Side-chain swaps in a minibinder against a Fusobacterium Rrf2 regulator

The target was an Rrf2 family transcriptional regulator from Fusobacterium, possibly a single domain of it, and the binder was a helical miniprotein of 76 residues.

Target sequence: MKITKETDYAFRIVLFLSKHQDDKKRFSGDELVEINEIPKNLGKRILTRLVEGKIINSKKGIGGGFCLERDRKNITLFDVMNIIEIMDFKDCVASNEICGFKSGSCAIHVTMERIREVLFSEFKAVTFEDLAVLENNGCKKICKK

Starting binder sequence: MSDDEMLFWDMLLIYREIKPRVAALGGNKEDSIEVLEKVADVGMKAFDSGVSMARVRRLMLREMRYNIRKFKERRQ

The two are predicted to dock like this:
Amino acid sequence: MKITKETDYAFRIVLFLSKHQDDKKRFSGDELVEINEIPKNLGKRILTRLVEGKIINSKKGIGGGFCLERDRKNITLFDVMNIIEIMDFKDCVASNEICGFKSGSCAIHVTMERIREVLFSEFKAVTFEDLAVLENNGCKKICKK
Amino acid sequence: MSDDEMLFWDMLLIYREIKPRVAALGGNKEDSIEVLEKVADVGMKAFDSGVSMARVRRLMLREMRYNIRKFKERRQ
Repeated sequence: MKITKETDYAFRIVLFLSKHQDDKKRFSGDELVEINEIPKNLGKRILTRLVEGKIINSKKGIGGGFCLERDRKNITLFDVMNIIEIMDFKDCVASNEICGFKSGSCAIHVTMERIREVLFSEFKAVTFEDLAVLENNGCKKICKK
Repeated sequence: MSDDEMLFWDMLLIYREIKPRVAALGGNKEDSIEVLEKVADVGMKAFDSGVSMARVRRLMLREMRYNIRKFKERRQ
């Protein structure tokens, strides 16, 4: 499993919106990419995928922009990662052919599947509420980098 | 992991423990954040003083347990 720059930038966008959830404010795509130091064309692609994945929503016109589609307590690292990385994850997880293993009897395959399940469970265990609260109300020094 | 990164991770794990314990005592999210803020204040002060990260963690866990106990006492 690989985590790309695209996934990292998506995390930045969703975390920023999560930190401002209570402001009930929408942010333009240009604001989101500028604030989070994301290349504009990549940022536009990420925002489109996050809308399609129901993580954020968009509204056109005056007062428009992006905000979270659902409460930050219901958005995990896995939810965002799965939206951005979906093609790579599906190919690896969905087919023994890609992993080069056909029967499930190999000790290596079984062990790697267990490790993969543990890794995914850790991504599912971290919500953007956790991260937003930690940055706003916990260890602020790390967030000032 | 750097000391900064260990501090963040320790606080995340502590917040995960605070949430269900406060909820079990009838508390809400704001109650859990209040406990976290008290733990974070102790943790940041200890971190700034330069003591080992193991000591920072122990001080934060002690503060967490103290504040959860006080929360329980107020509800009895």

The site lay near the target's C-terminus, where a helix bearing E129, D130, V133, L134 and N137 led into a loop running from G138 to C143. The binder faced it with helices 1 and 2. All structures and binding effects described here were estimated by computation and would have to be confirmed by experiment. Each mutant was compared with the parent sequence, meaning the best design up to that point.

1. The double swap E37K and V51L ranked about the same as the starting design, which remained the parent sequence. In binder helix 2, E37 had made a hydrogen bond to target N137; lysine still touched that residue but gave up the bond. Binder position 51, in a loop, had no lasting contact with the target as either valine or leucine.

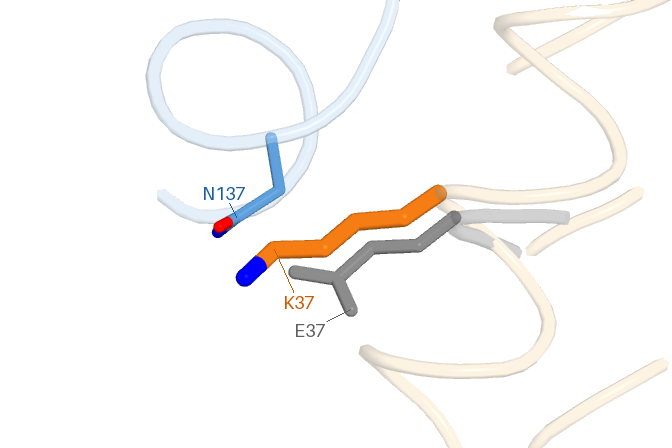
The E37K swap beside target N137, with the old side chain in gray, the new one in orange and the target in blue. These views use one predicted model apiece and draw its polar contacts as dashes; the description keeps to bonds found in a majority of the models.

2. M44D ranked better and was carried forward. The methionine in helix 2 had lain against target C139 and K141, whereas aspartate touched only K141. Elsewhere, binder F47 reached K141 and binder K29 formed a salt bridge with target D22. A small acidic side chain plausibly suited this lysine-rich loop better than a long nonpolar one.

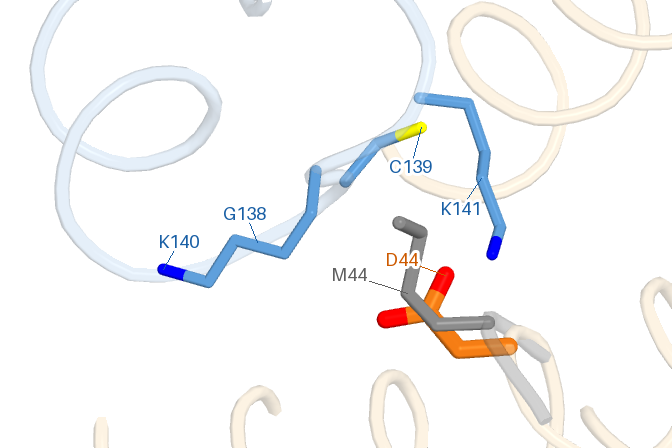
The M44D swap with target G138, C139, K140 and K141.

3. D44E left predicted binding essentially unchanged, so aspartate stayed. The longer glutamate kept the contact with target K141, reached K140 and formed a hydrogen bond to the K140 backbone. In this background, the added contacts brought no net advantage.

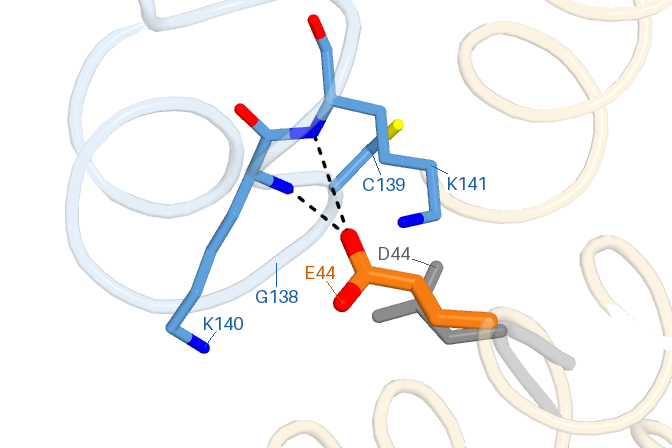
The D44E swap beside the target loop from G138 to K141.

4. The mutant carrying F8Y and K19R ranked far worse and was dropped. In helix 1 of the parent sequence, F8 nestled against target L134, C139 and I142, while K19 formed salt bridges with target E129 and D130. The mutant could not be placed reliably on the target. A hydroxyl in a nonpolar patch or a bulkier charged group could have been responsible, but the swaps were not tested separately.

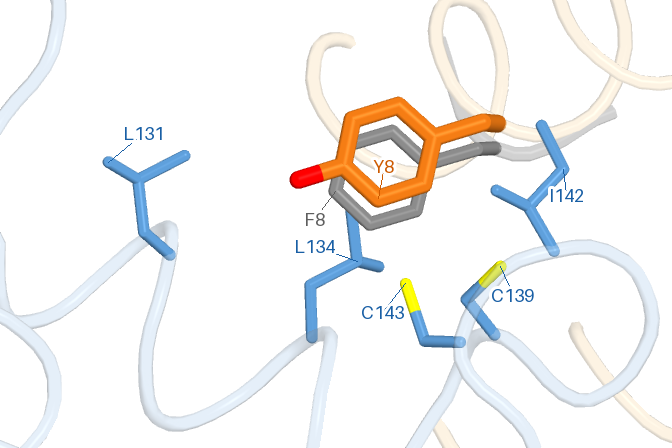
The F8Y swap among target L131, L134, C139, I142 and C143.

5. E37D was disfavored by the calculation, and glutamate was retained. Shorter by one methylene group, aspartate lost the hydrogen bond to target N137 and only grazed that residue. The salt bridge from binder K29 to target D22 also disappeared. Reduced reach may have mattered more than the bond itself, since the mutant containing E37K had lost that bond at no evident cost.

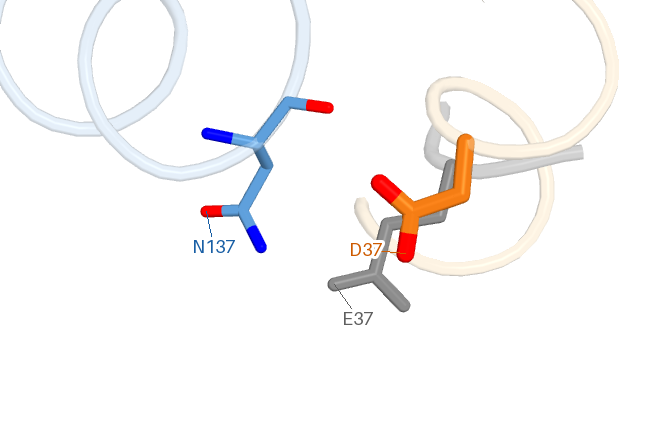
The E37D swap next to target N137.

6. Together, D4E and Y15F made no appreciable difference to the ranking, and neither was kept. In helix 1, residue 4 moved its contact from target I142 to K141. Without the tyrosine hydroxyl, residue 15 lost its hydrogen bond and contact with target E129 but still rested on D130, V133 and L134, while binder L12 gained contact with D130. The ring therefore seemed more important than its hydroxyl, although the paired swap left this uncertain.

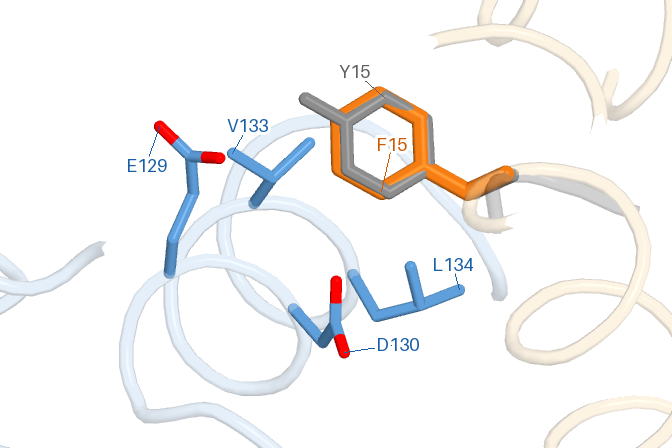
The Y15F swap with target E129, D130, V133 and L134.

7. With L12F, predicted binding was stronger, and this mutant became the parent sequence. The leucine in helix 1 had scarcely reached target L131 and L134, whereas phenylalanine settled against V126 and L134. Binder D4 gained a backbone-to-backbone hydrogen bond with target C143 and binder L7 met I142, although binder F8 lost C139 and Y15 lost E129. The larger ring probably filled nonpolar space that leucine had left open.

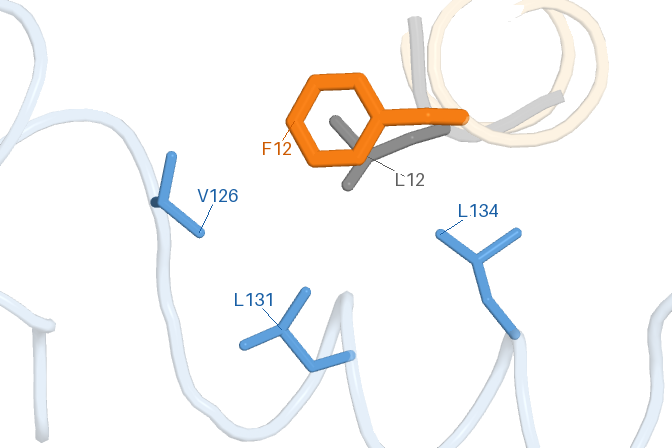
The L12F swap near target V126, L131 and L134.

8. Combining L7R with E37I gave a mutant that ranked worse and was set aside. L7 in helix 1 had spanned target C139, K141 and I142, but arginine kept only I142. Isoleucine at binder position 37 touched target N137 without a hydrogen bond, and binder D4 lost its backbone bond to target C143. Either swap, or both, could have caused the decline.

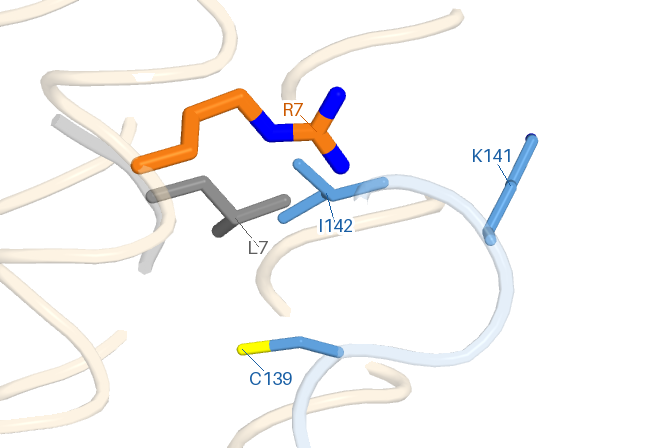
The L7R swap beside target C139, K141 and I142.

9. I33F was strongly disfavored by the calculation and was not adopted. The isoleucine in helix 2 had fitted against target V133 and N137, one helical turn apart. With phenylalanine, no dependable arrangement of the complex emerged. The ring may have been too bulky for the space between the helices, though there were no reliable new contacts to confirm this.

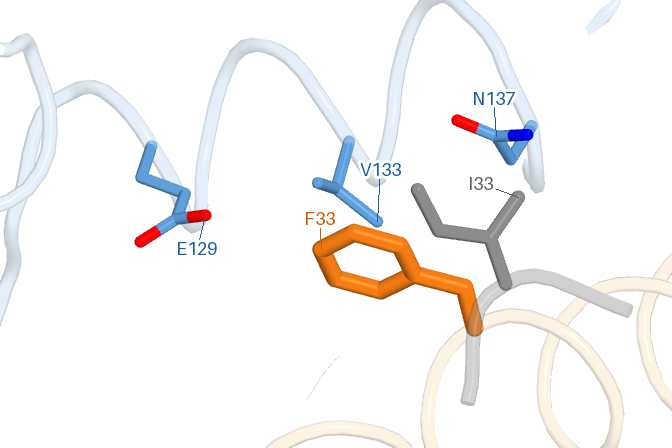
The I33F swap with target E129, V133 and N137.

10. Predicted binding was much weaker with K29H, so the parent sequence stood. The lysine in helix 2 had touched target E129 while lying close to the like charge of target R72. Histidine kept the E129 contact and added a hydrogen bond to it, so the local contacts did not explain the result. Farther away, binder D4 lost its hold on target C143, and binder L7 parted from I142.

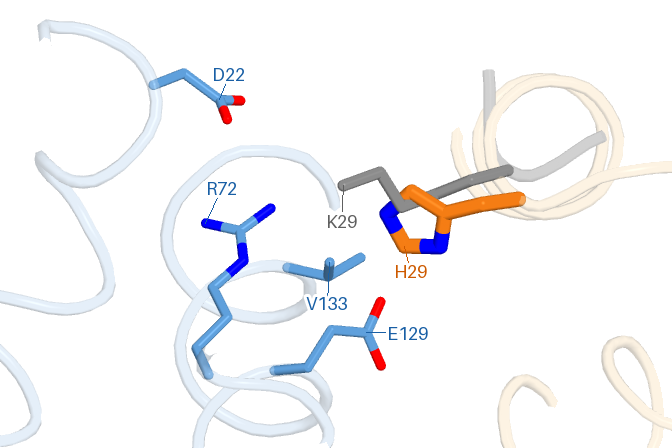
The K29H swap among target D22, R72, E129 and V133.

11. K29L ranked better and entered the parent sequence. Leucine maintained the contact with target E129 without placing a positive charge near R72. Binder K19 gained a salt bridge with E129, while binder D4 and L36 picked up target I142 and G138, respectively. Relief of repulsion may have helped, but the largely neutral histidine should have offered that too, so leucine's shape or nonpolar character probably mattered as well.

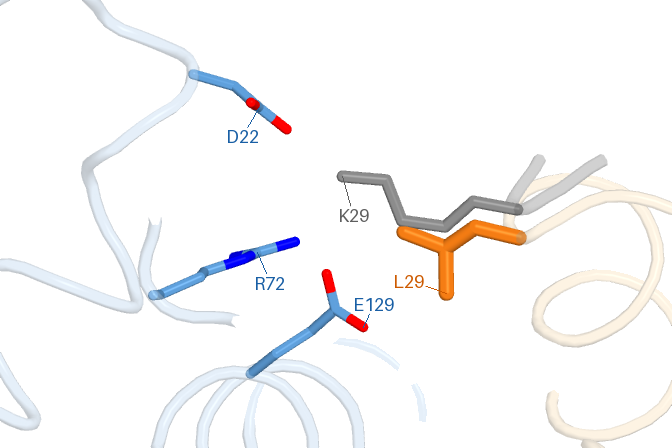
The K29L swap with target D22, R72 and E129.

12. The calculation disfavored L7M, and leucine stayed. Methionine made no persistent contact where leucine had touched target C139, K141 and I142. Binder D44 also lost its grip on K141, and the salt bridge from binder K19 to target E129 broke. Branched leucine seemed to fit this loop better than a flexible, unbranched chain, consistent with the earlier mutant containing L7R.

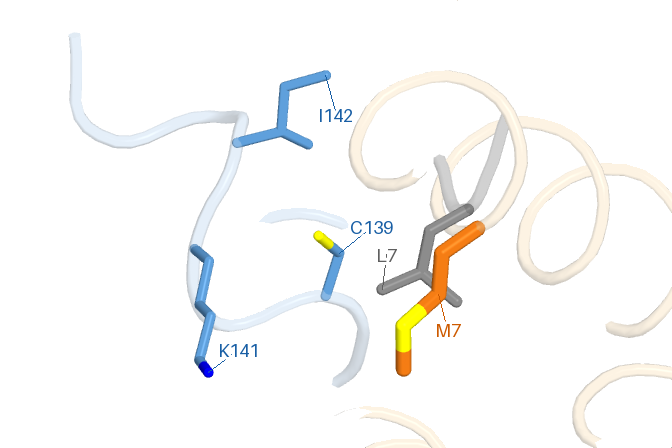
The L7M swap near target C139, K141 and I142.

13. A40V ranked far worse and was discarded. The alanine in helix 2 had sat against target G138 and C139, whereas valine touched only G138. Binder L7 lost target C139 and I142, and binder L36 lost N137. Glycine lets a neighboring helix approach closely, and valine's extra methyl groups probably obstructed that approach.

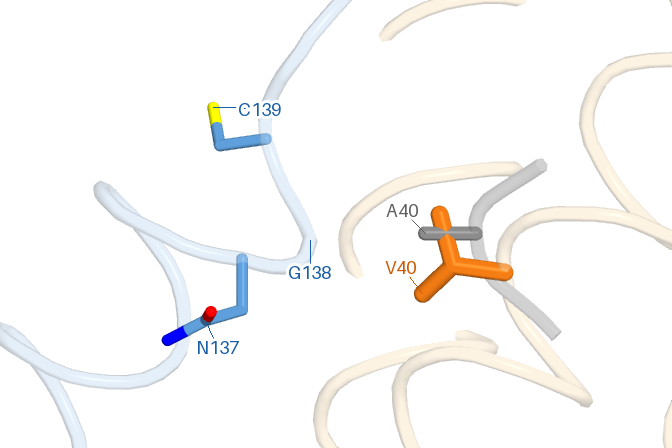
The A40V swap facing target N137, G138 and C139.

14. M11E made predicted binding much weaker and was rejected. Like the methionine in helix 1, glutamate contacted target L134, G138 and C139, and it added a hydrogen bond to the C139 backbone. Binder R16 gained a salt bridge with target E122, while binder K19 lost its bridge to E129 and L7 lost I142. The likely cost was burying a charge on a largely nonpolar surface, which a hydrogen bond seldom repays.

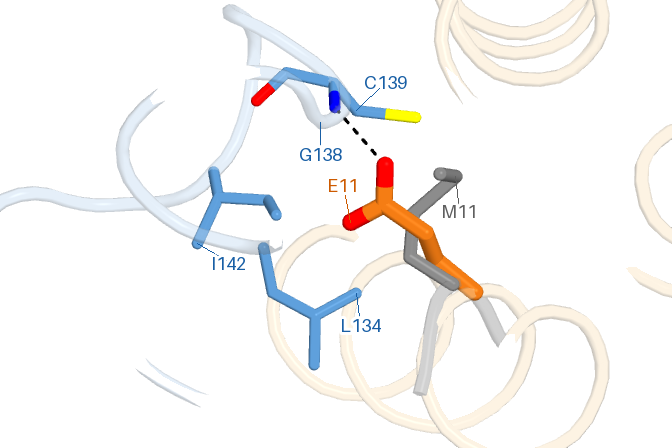
The M11E swap among target L134, G138, C139 and I142.

15. D44E, tried again in the current parent sequence, ranked worse and was not kept. By now binder D44 touched target C139, K140 and K141 and formed hydrogen bonds to the backbones of both lysines. Glutamate preserved those bonds but lay closely against only K141, and binder L7, F8 and A40 lost some contact with the loop. The extra length, harmless earlier, apparently fitted less well once the aspartate was more closely engaged.

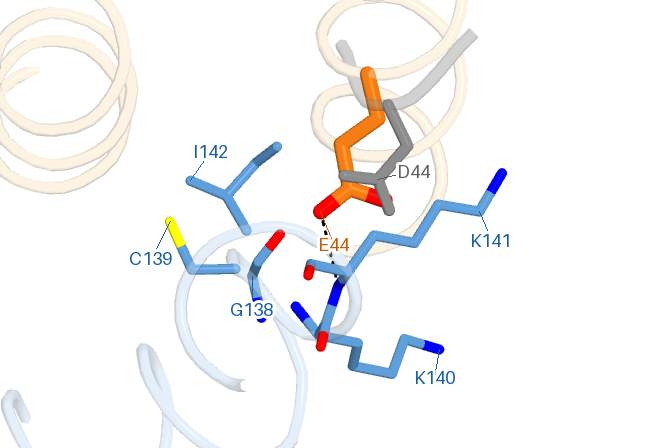
The D44E swap beside the target loop from G138 to I142.

16. The pair D4Q and S32N was favored by the calculation, and both swaps were carried forward. Glutamine still touched target I142 and C143 but lacked the hydrogen bonds that D4 had made to the backbone of C143 and K144. Residue 32 in helix 2 had no stable target contact before or after. Binder E5 gained contact with C143, while binder K19 lost its bridge to target E129. These contacts did not readily explain the improvement, and neither swap could be credited alone.

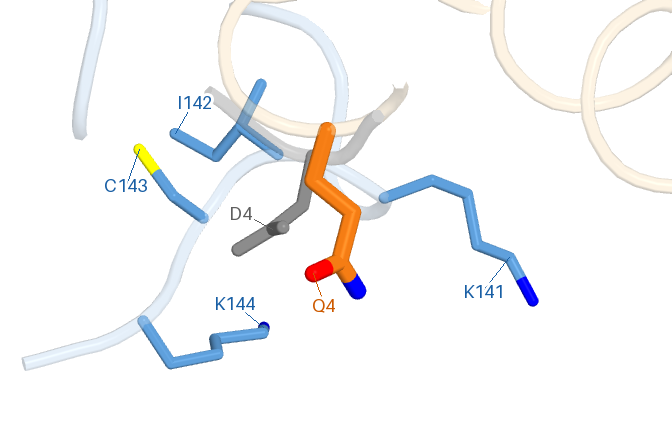
The D4Q swap with target K141, I142, C143 and K144.

17. The reversion F12L ranked far worse, so phenylalanine remained. Leucine kept target L134 but no longer reached V126. Binder M11 also lost target L134 and G138, and binder Q4 lost I142. This agreed with mutant 7 and suggested that the ring helped to seat its neighbors in helix 1.

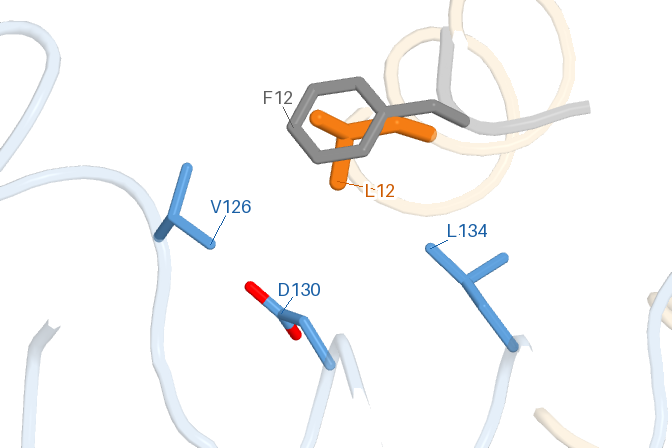
The F12L swap near target V126, D130 and L134.

18. With E37R, predicted binding was far weaker, and the parent sequence was left as it was. Arginine preserved both the contact and the hydrogen bond with target N137, yet the binder shifted, and its Q4, L7 and M11 lost target C143, I142 and L134, respectively. Because lysine had been tolerated in mutant 1, arginine's size or geometry seemed a likelier cause than its charge alone.

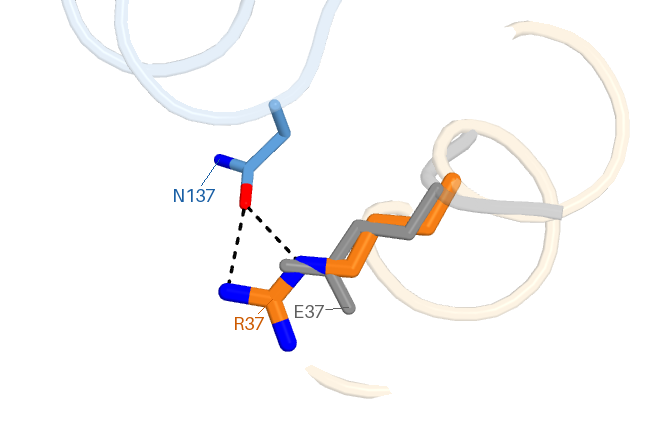
The E37R swap beside target N137.

The best design overall was mutant 16, which carried D4Q, L12F, K29L, S32N and M44D. It ranked far better than the starting design, and its interface was predicted with confidence.

Final binder sequence: MSDQEMLFWDMFLIYREIKPRVAALGGNLEDNIEVLEKVADVGDKAFDSGVSMARVRRLMLREMRYNIRKFKERRQ

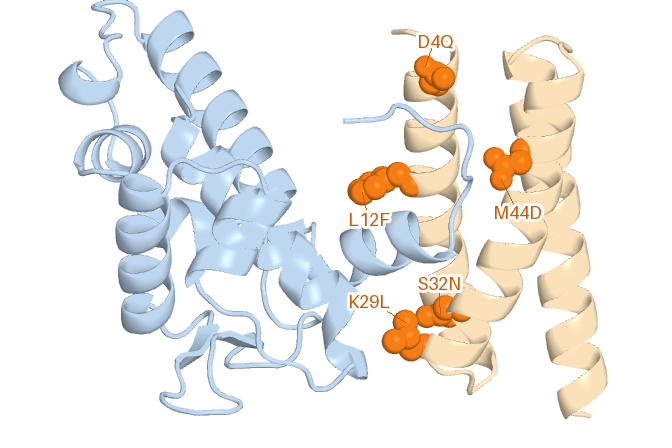
The final complex, with the target in pale blue, the binder in pale orange and the side chains that differ from the start as orange spheres.

Taken together, the predictions favored a binder with a nonpolar center and polar edges. On helix 1, L7, F8, M11, F12 and Y15 covered target V126, V133, L134 and the following loop. The clearest preferences were for an aromatic ring at position 12, leucine at 7 and methionine over an acid at 11. On helix 2, the predictions favored leucine at 29 against target E129, isoleucine at 33, a small alanine at 40 against G138, and a short aspartate at 44 to meet the backbone of K140 and K141. No replacement improved on glutamate at 37, opposite target N137. At the edges, binder K19 and D48 formed salt bridges with target D130 and K141, although neither was tested alone, and Q4 and N32 were favored only as a pair.

The changes to avoid, according to the same predictions, were added bulk at binder positions 33 and 40, a negative charge at 11, leucine at 12, methionine at 7, histidine at 29, aspartate or arginine at 37, and a longer acid at 44 once the loop was closely engaged. F8Y with K19R, and L7R with E37I, were disfavored as pairs. Several disfavored mutants kept or gained a hydrogen bond while losing contacts elsewhere, so a side chain appeared to suit this target best when it also left the rest of the interface in place.